Designing a nanobody against D,D-heptose 1,7-bisphosphate phosphatase

This site asks a binder to cover nonpolar side chains, pair with an exposed strand backbone and accommodate acidic residues on either side. The target is D,D-heptose 1,7-bisphosphate phosphatase from the Alteromonas/Salinimonas group. All structures and outcomes here are computed predictions, and none comes from an assay.

Target sequence: MKKALFLDRDGVINIDKGYVSRVSDFIFVEGIFKVIQRFCDKGMFPVIVTNQSGIGRGMYSEQEFAALSTWMQKQFQAHHLPTIPVYFCPHHPVEGKGQYKKLCNCRKPHAGMLLQAAADHNIDLTQSSLIGDSWRDIEAGENAGLKQLFYVSTNPLPATAIFNSNIKQVATVKEILSLPGCEV

Starting nanobody: QVQLQESGGGLVQAGGSLRLSCAASGRTDSNAVTGWFRQAPGKEREFVAAISWSGRRTYDADSVKGRFAISRDNAKNTVYLQMNSLKPEDTAVYYCAASIFGTGVGLALNYQYWGQGTQVTVSS

This is the structural model for those sequences.
């Protein structure tokens, strides 16, 4: 079974400007290529898991999202990274339009995208990690039973809930490279 | 980068069976699904079936449910479409495709890699 590194897109891979759908708005977060490479070198399988309610809200199409994602893969390749599979949730229970308006199990903090990726790629979730910049990402990782969660935020941690997962908070993605346990 | 090569197409009588193969070369473990689409003359390309990399999840279009079965052999990097109880309306060019997306599996726009297609003709 594989050990995975689950990655949020907005705020982890690209700078979060809200509803980023165009190449011209997609700016890679400092250090992310090195972070992904470090985890790949340790034998971890990278997977992107992203809430994309902009699709459901009608702000951009699935076709536009797919085109941006294909461009992003070419940038990974240019940095000697593998192609990274993408799981996305286009739904929103209130603001979604038509088929996209629903309560689903894939929108984080639900674990549905992580569980689906685990089934599809034969991933051991108990030996897997997640990098996210929103508390919803951390909750999705806990709900999936992940081993290690990296919370990229300067916000105070929410009032104590007992988590089975180990949580490490950093101010930036680049700082993950300096953490013990993420040592080379 | 994945290259896909279909084989096994041909002419078959209605009620007959045919098995299509899709051999993959290059890196396949980064694709979430591999599947089959078909296009009849004058019609839009339609989803037929898909299978996850692990083989644990399969997807079937309603029009082929119960008649077609998708499977894979990762030792051979090959995906198969077993087509049973064939009907004249199954006549089409069948395309193998692979996607990095584990979401939106039935949408052709989500597939990045495509084979050249193989003709299936079902005679009455």
């Amino acid at each position: 079974m594989k050990k995975a590194l689950f990655l949020d897109r907005d705020g982890v891979i690209n700078i979060d400007k809200g509803y980023v759908s165009r190449v011209s708005d997609f700016i890679f977060v400092e250090g992310i290529f090195k972070v992904i490479q470090r985890f790949c070198d340790k034998g971890m399988f990278p997977v992107i898991v992203t809430n994309q309610s902009g699709i459901g809200r009608g702000m951009y199409s699935e076709q536009e999202f797919a085109a941006l994602s294909t461009w992003m893969q070419k940038q990974f390749q240019a940095h000697h990274l593998p192609t990274i599979p993408v799981y996305f949730c286009p739904h929103h229970p209130v603001e979604g339009k038509g088929q996209y308006k629903k309560l689903c199990n894939c929108r984080k903090p639900h674990a549905g995208m992580l569980l689906q990726a685990a089934a599809d790629h034969n991933i051991d979730l108990t030996q897997s990690s997640l990098i996210g910049d929103s508390w919803r990402d951390i909750e999705a990782g806990e709900n999936a039973g992940l081993k290690q969660l990296f919370y990229v935020s300067t916000n105070p941690l929410p009032a104590t809930a007992i988590f089975n997962s180990n949580i490490k908070q950093v101010a930036t993605v680049k700082e993950i490279l300096s953490l013990p346990g993420c040592e080379v | 980068q994945v290259q896909l090569q279909e084989s096994g197409g041909g002419l078959v009588q209605a009620g007959g069976s045919l098995r299509l193969s899709c051999a993959a070369s290059g890196r396949t473990d980064s694709n979430a699904v591999t599947g089959w689409f078909r296009q009849a003359p004058g019609k839009e390309r339609e989803f037929v079936a898909a299978i996850s990399w692990s083989g644990r999840r399969t997807y079937d279009a309603d029009s082929v449910k119960g008649r077609f079965a998708i499977s894979r052999d990762n030792a051979k990097n090959t995906v198969y479409l077993q087509m049973n109880s064939l009907k004249p309306e199954d006549t089409a060019v069948y395309y193998c495709a692979a996607s990095i997306f584990g979401t939106g599996v039935g949408l052709a726009l989500n597939y990045q890699y495509w084979g050249q297609g193989t003709q299936v003709t079902v005679s009455s």

Numbering is sequential along each chain, not by an antibody scheme. Names such as F88 mean target residues unless marked as the binder's, and all changes are to the binder. Initially, CDR3 pairs with the strand at V86 and lies against the helix carrying E62 and F65, CDR2 meets D120, and CDR1 reaches T83. Each round is compared with the reference, the best design so far.

The first round changes T to L at position 103 and Y to T at position 113, both in CDR3. Computed binding holds level, so the reference stays. Leucine gives up threonine's hydrogen bond to the F88 backbone but packs against P90 as well as F88, perhaps an even trade. The tyrosine only grazed T83.

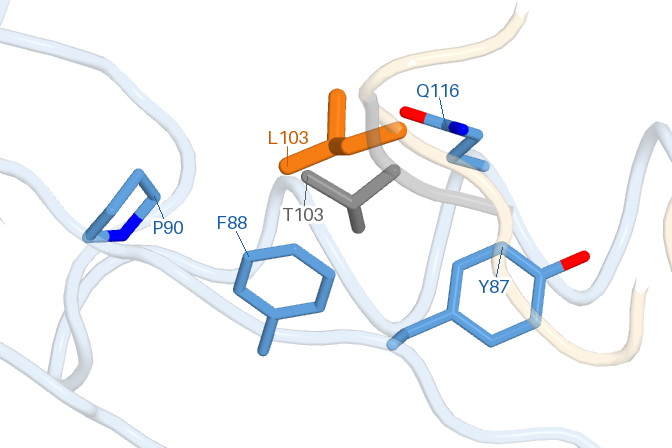
T to L at position 103 near Y87, F88 and P90, with the old side chain gray, the new one orange and target residues blue. These views use one predicted model apiece and draw its polar contacts as dashes; the text follows the consensus of the predictions, so the two can differ.

Changing W to R at position 53 in CDR2 and Q to N at position 112 in CDR3 sends computed binding down. Tryptophan lay against K2 and H121, whereas arginine only brushes D120 and H121, and the binder's S54 loses a hydrogen bond to the D120 backbone. Position 112 hardly meets T70 either way. Neither change is kept.

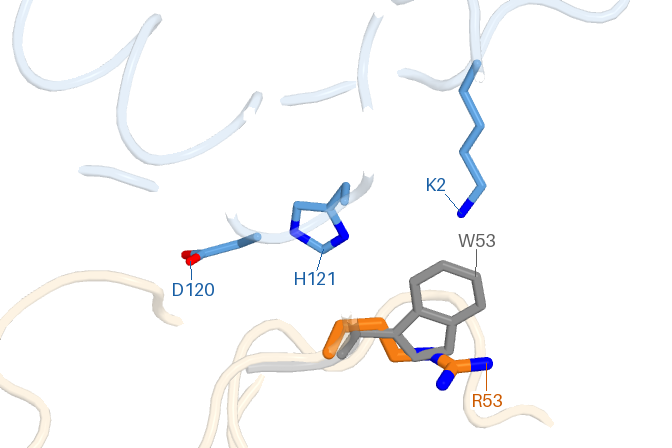
W to R at position 53, with K2, D120 and H121.

With N to G at position 31 in CDR1 and R to T at position 57 in CDR2, the prediction is about even and the reference stands. Arginine's salt bridge to D120 and packing on Q116 give way to a threonine hydrogen bond with D120, which may be an adequate substitute. Position 31 remains marginal.

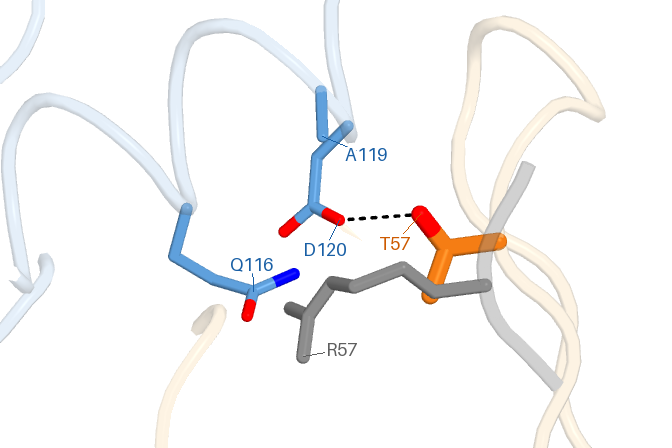
R to T at position 57, with Q116, A119 and D120.

Next come R to W at position 27 in CDR1 and R to G at position 56 in CDR2. Computed binding is essentially unchanged, and neither is adopted. Tryptophan finds no lasting partner, and glycine drops a hydrogen bond to N122. The binder's W53 loses its packing, while its D29 gains a salt bridge to K2, possibly compensating.

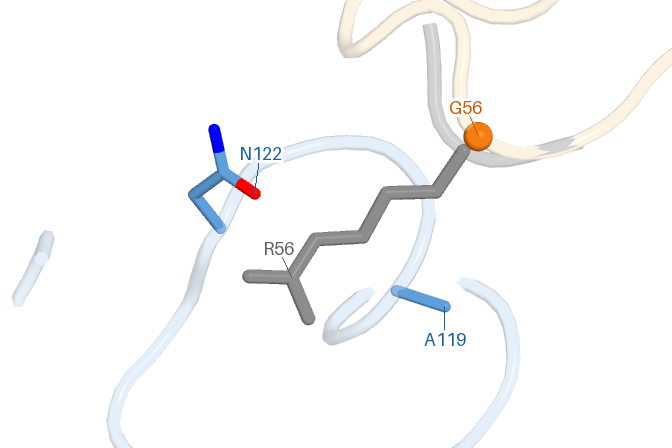
R to G at position 56, with A119 and N122.

Two CDR2 changes, S to R at position 52 and R to K at position 57, come out far behind in the prediction and are dropped. The new arginine takes over the D120 salt bridge and Q116 packing, leaving lysine without a steady contact. The binder's W53 comes away from K2 and H121, suggesting that a long side chain in place of serine displaces the loop.

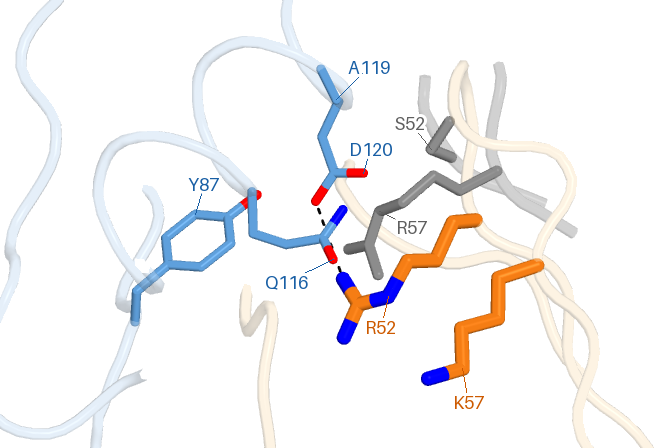
S to R at position 52 and R to K at position 57, with Y87, Q116 and D120.

Pairing R to L at position 57 with F to I at position 101 in CDR3 lowers computed binding sharply, and the reference holds. Phenylalanine spanned F65, A66, S69, V86 and F88; the smaller isoleucine reaches only A66 and F88. Leucine rests on A119 and offers D120 no polar partner. Either loss could be responsible.

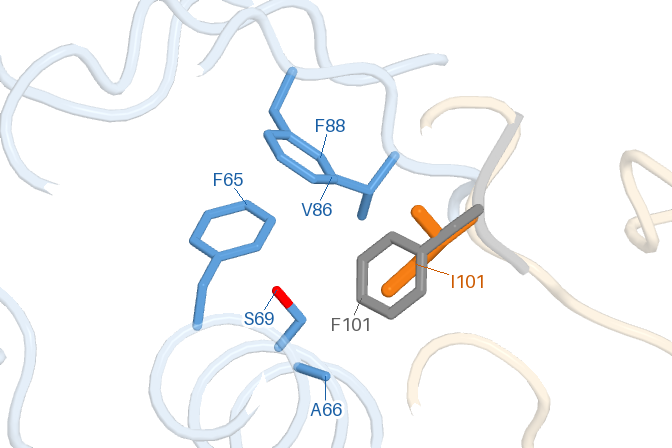
F to I at position 101, with F65, A66, S69, V86 and F88.

S to R at position 52 returns with W to F at position 53, and the design falls far behind in the prediction and is discarded. Arginine again forms a salt bridge with D120, and phenylalanine packs there instead of on K2 and H121. The binder's S54 loses backbone hydrogen bonds to A119 and D120. Two large drops now share arginine at 52, which implicates it without isolating it.

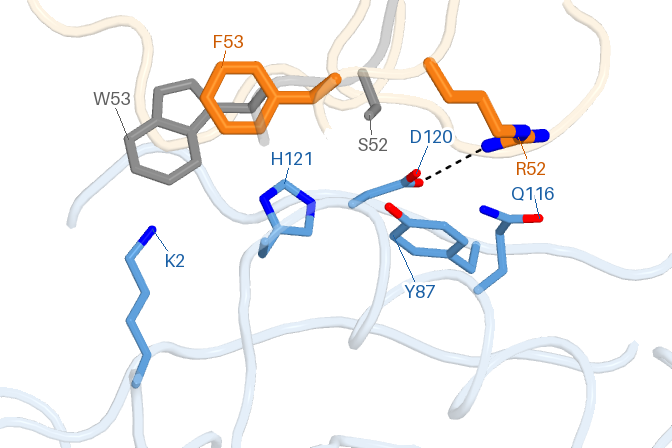
S to R at position 52 and W to F at position 53, with K2, Q116, D120 and H121.

When W to K at position 53 accompanies L to R at position 107 in CDR3, computed binding goes up, and both enter the reference. Leucine scarcely reached E62, while arginine packs against it and pairs with its negative charge. Lysine at 53 makes only faint contacts, much as arginine did there, so the new salt bridge is the likelier source of the gain.

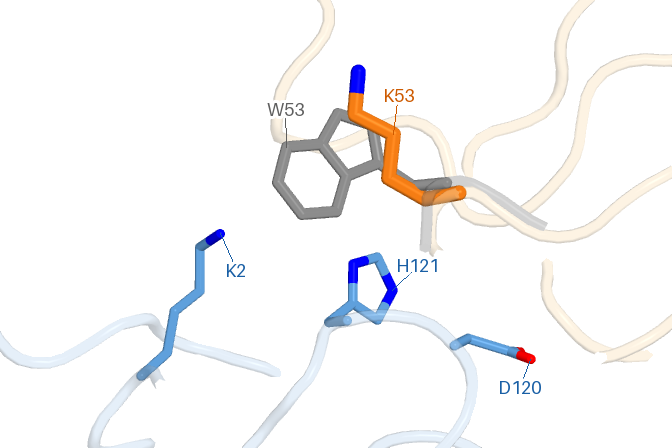
W to K at position 53, with K2, D120 and H121.

The next round changes S to G at position 30 in CDR1 and N to L at position 110 in CDR3. It comes out far ahead in the prediction and becomes the reference. Leucine packs against F88, which asparagine only skimmed, plausibly burying more of the nonpolar ring. Glycine gives up serine's packing and hydrogen bond at T83, while the binder's S54 recovers a hydrogen bond to the D120 backbone.

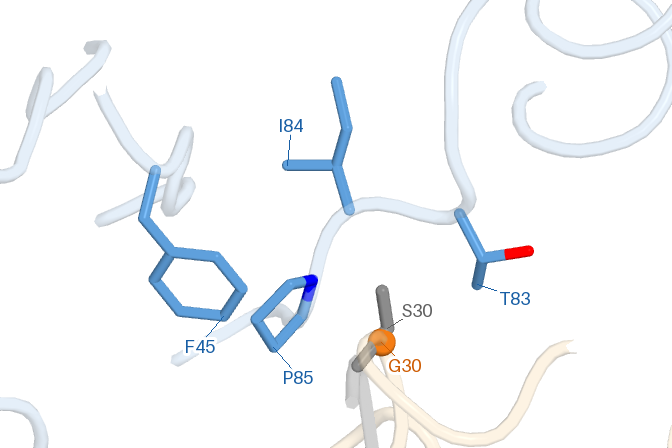
S to G at position 30, with F45, T83, I84 and P85.

Within CDR1, N to I at position 31 and A to P at position 32 raise computed binding, and both are carried forward. Proline packs on P85, where alanine by now made only slight contact, and its ring may stiffen the loop. Isoleucine stays peripheral, but the binder's R27 now lies against Q77 and P82, suggesting that the whole loop sits differently.

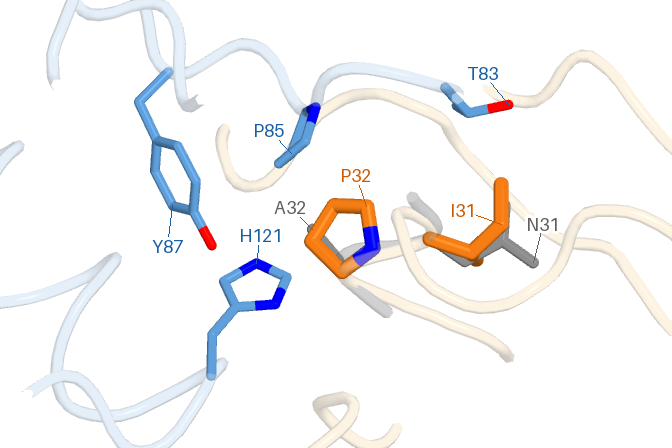
N to I at position 31 and A to P at position 32, with T83, P85, Y87 and H121.

P to V at position 32, with R to H at position 57, puts the design far behind in the prediction, leaving the reference intact. Valine adds Y87 and D120 to the P85 contact but lacks proline's constraint, and the binder's R27 leaves P82. Histidine trades the D120 salt bridge for a hydrogen bond. Threonine made a similar trade without evident cost, so losing proline may matter more.

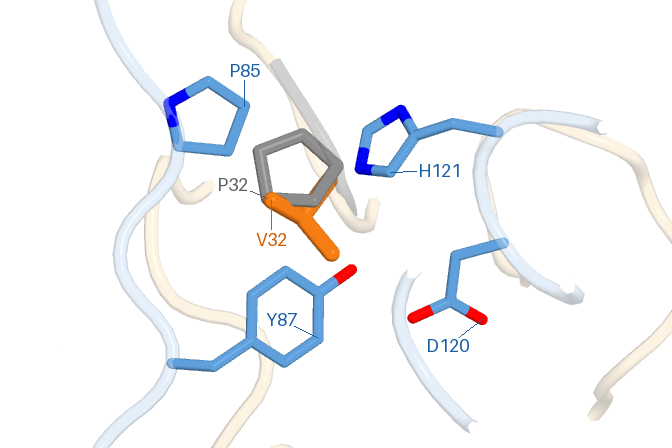
P to V at position 32, with P85, Y87, D120 and H121.

Computed binding goes down steeply with R to Y at position 27 and G to M at position 102 in CDR3, and neither is retained. Tyrosine keeps arginine's Q77 contact and hydrogen bond to the L81 backbone but misses P82. Methionine preserves the backbone pairing with V86 while pushing against Y87, D120 and H121. It may crowd out CDR2, since the binder's S52 and S54 both lose contacts with D120.

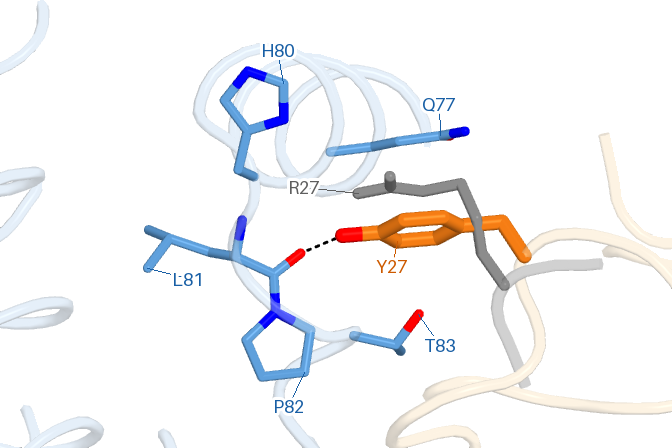
R to Y at position 27 near Q77, L81 and P82, with the old binder laid onto the new pose.

G to S at position 30 and I to V at position 100 in CDR3 leave computed binding about where it was, so the reference continues. Serine regains its hold on T83 and packs on F45. Valine keeps the backbone pairing with V86 but packs on T83 instead of S69 and Q73. Unless these changes cancel, this suggests that leucine at 110 contributed more to the earlier gain than glycine at 30.

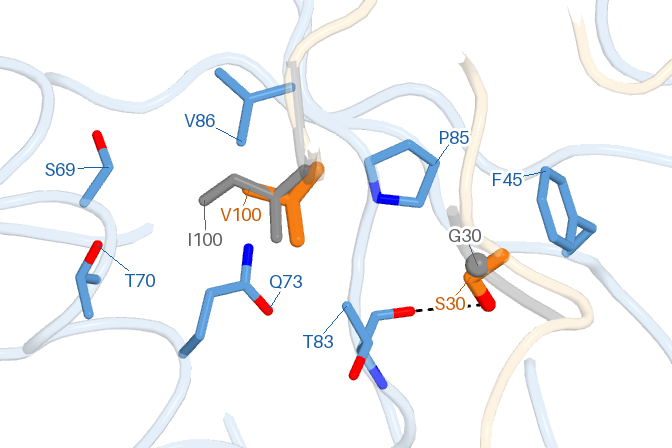
G to S at position 30 and I to V at position 100, with F45, S69, Q73, T83 and V86.

A design with S to F at position 54 in CDR2 and R to W at position 107 comes out behind in the prediction and is set aside. Phenylalanine packs on H121 and N122 but forfeits serine's hydrogen bonds to A119 and D120. Tryptophan touches E62 without pairing with its charge. Both replace polar bonds with bulk, apparently a poor exchange here.

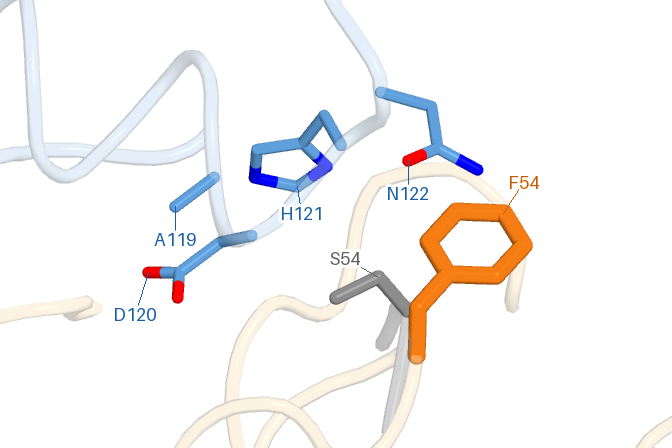
S to F at position 54, with A119, D120, H121 and N122.

Combining G to S at position 30 with P to L at position 32 lands far behind in the prediction, and the reference is unchanged. No reliable placement of the binder emerges, so contacts cannot explain the drop. Serine was tolerated earlier, which points toward the replacement of proline and its fit against P85.

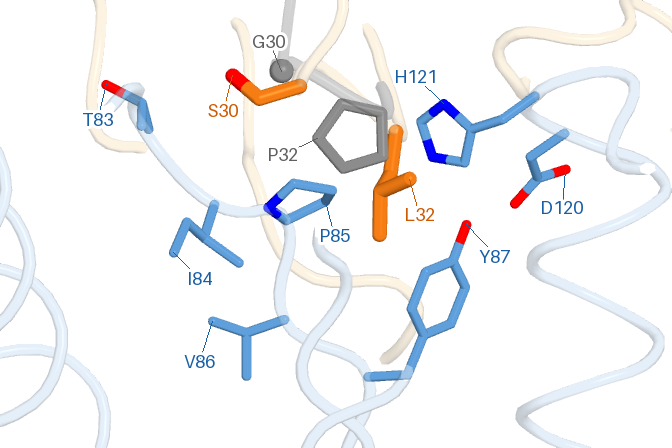
G to S at position 30 and P to L at position 32, with T83, P85, Y87 and H121.

The best design overall carries G30, I31, P32, K53, R107 and L110 as its changes. It comes out far ahead of the start in the prediction, with a confidently modelled interface.

Best design: QVQLQESGGGLVQAGGSLRLSCAASGRTDGIPVTGWFRQAPGKEREFVAAISKSGRRTYDADSVKGRFAISRDNAKNTVYLQMNSLKPEDTAVYYCAASIFGTGVGRALLYQYWGQGTQVTVSS

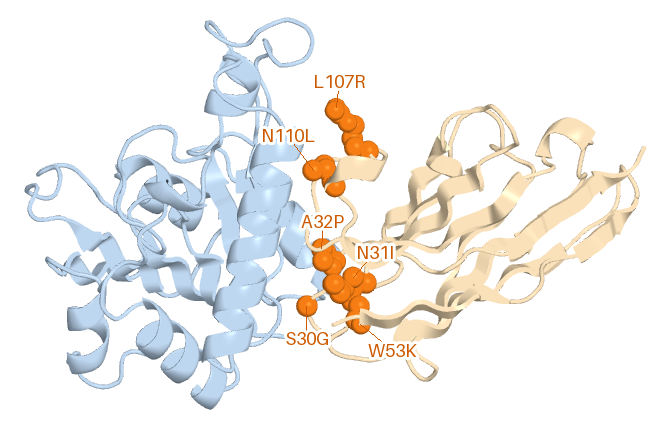
The whole final complex, with the target pale blue, the binder pale orange and side chains that differ from the start as orange spheres.

The predictions favor a CDR3 that pairs with the V86 backbone through positions 100 and 102, with glycine at 102. They favor phenylalanine at 101 across F65 and F88, leucine at 110 against F88, and a positive side chain at 107 for E62. In CDR1, they favor proline at 32 against P85, with arginine at 27 reaching Q77 and P82. Around D120, they favor small serines at 52 and 54, and arginine at 57, though threonine was tolerated there.

They argue against bulk at 52, 54 or 102, shrinking the ring at 101, and replacing proline at 32, even when the substitute adds contacts. Because every round paired two changes, each of these preferences remains an inference.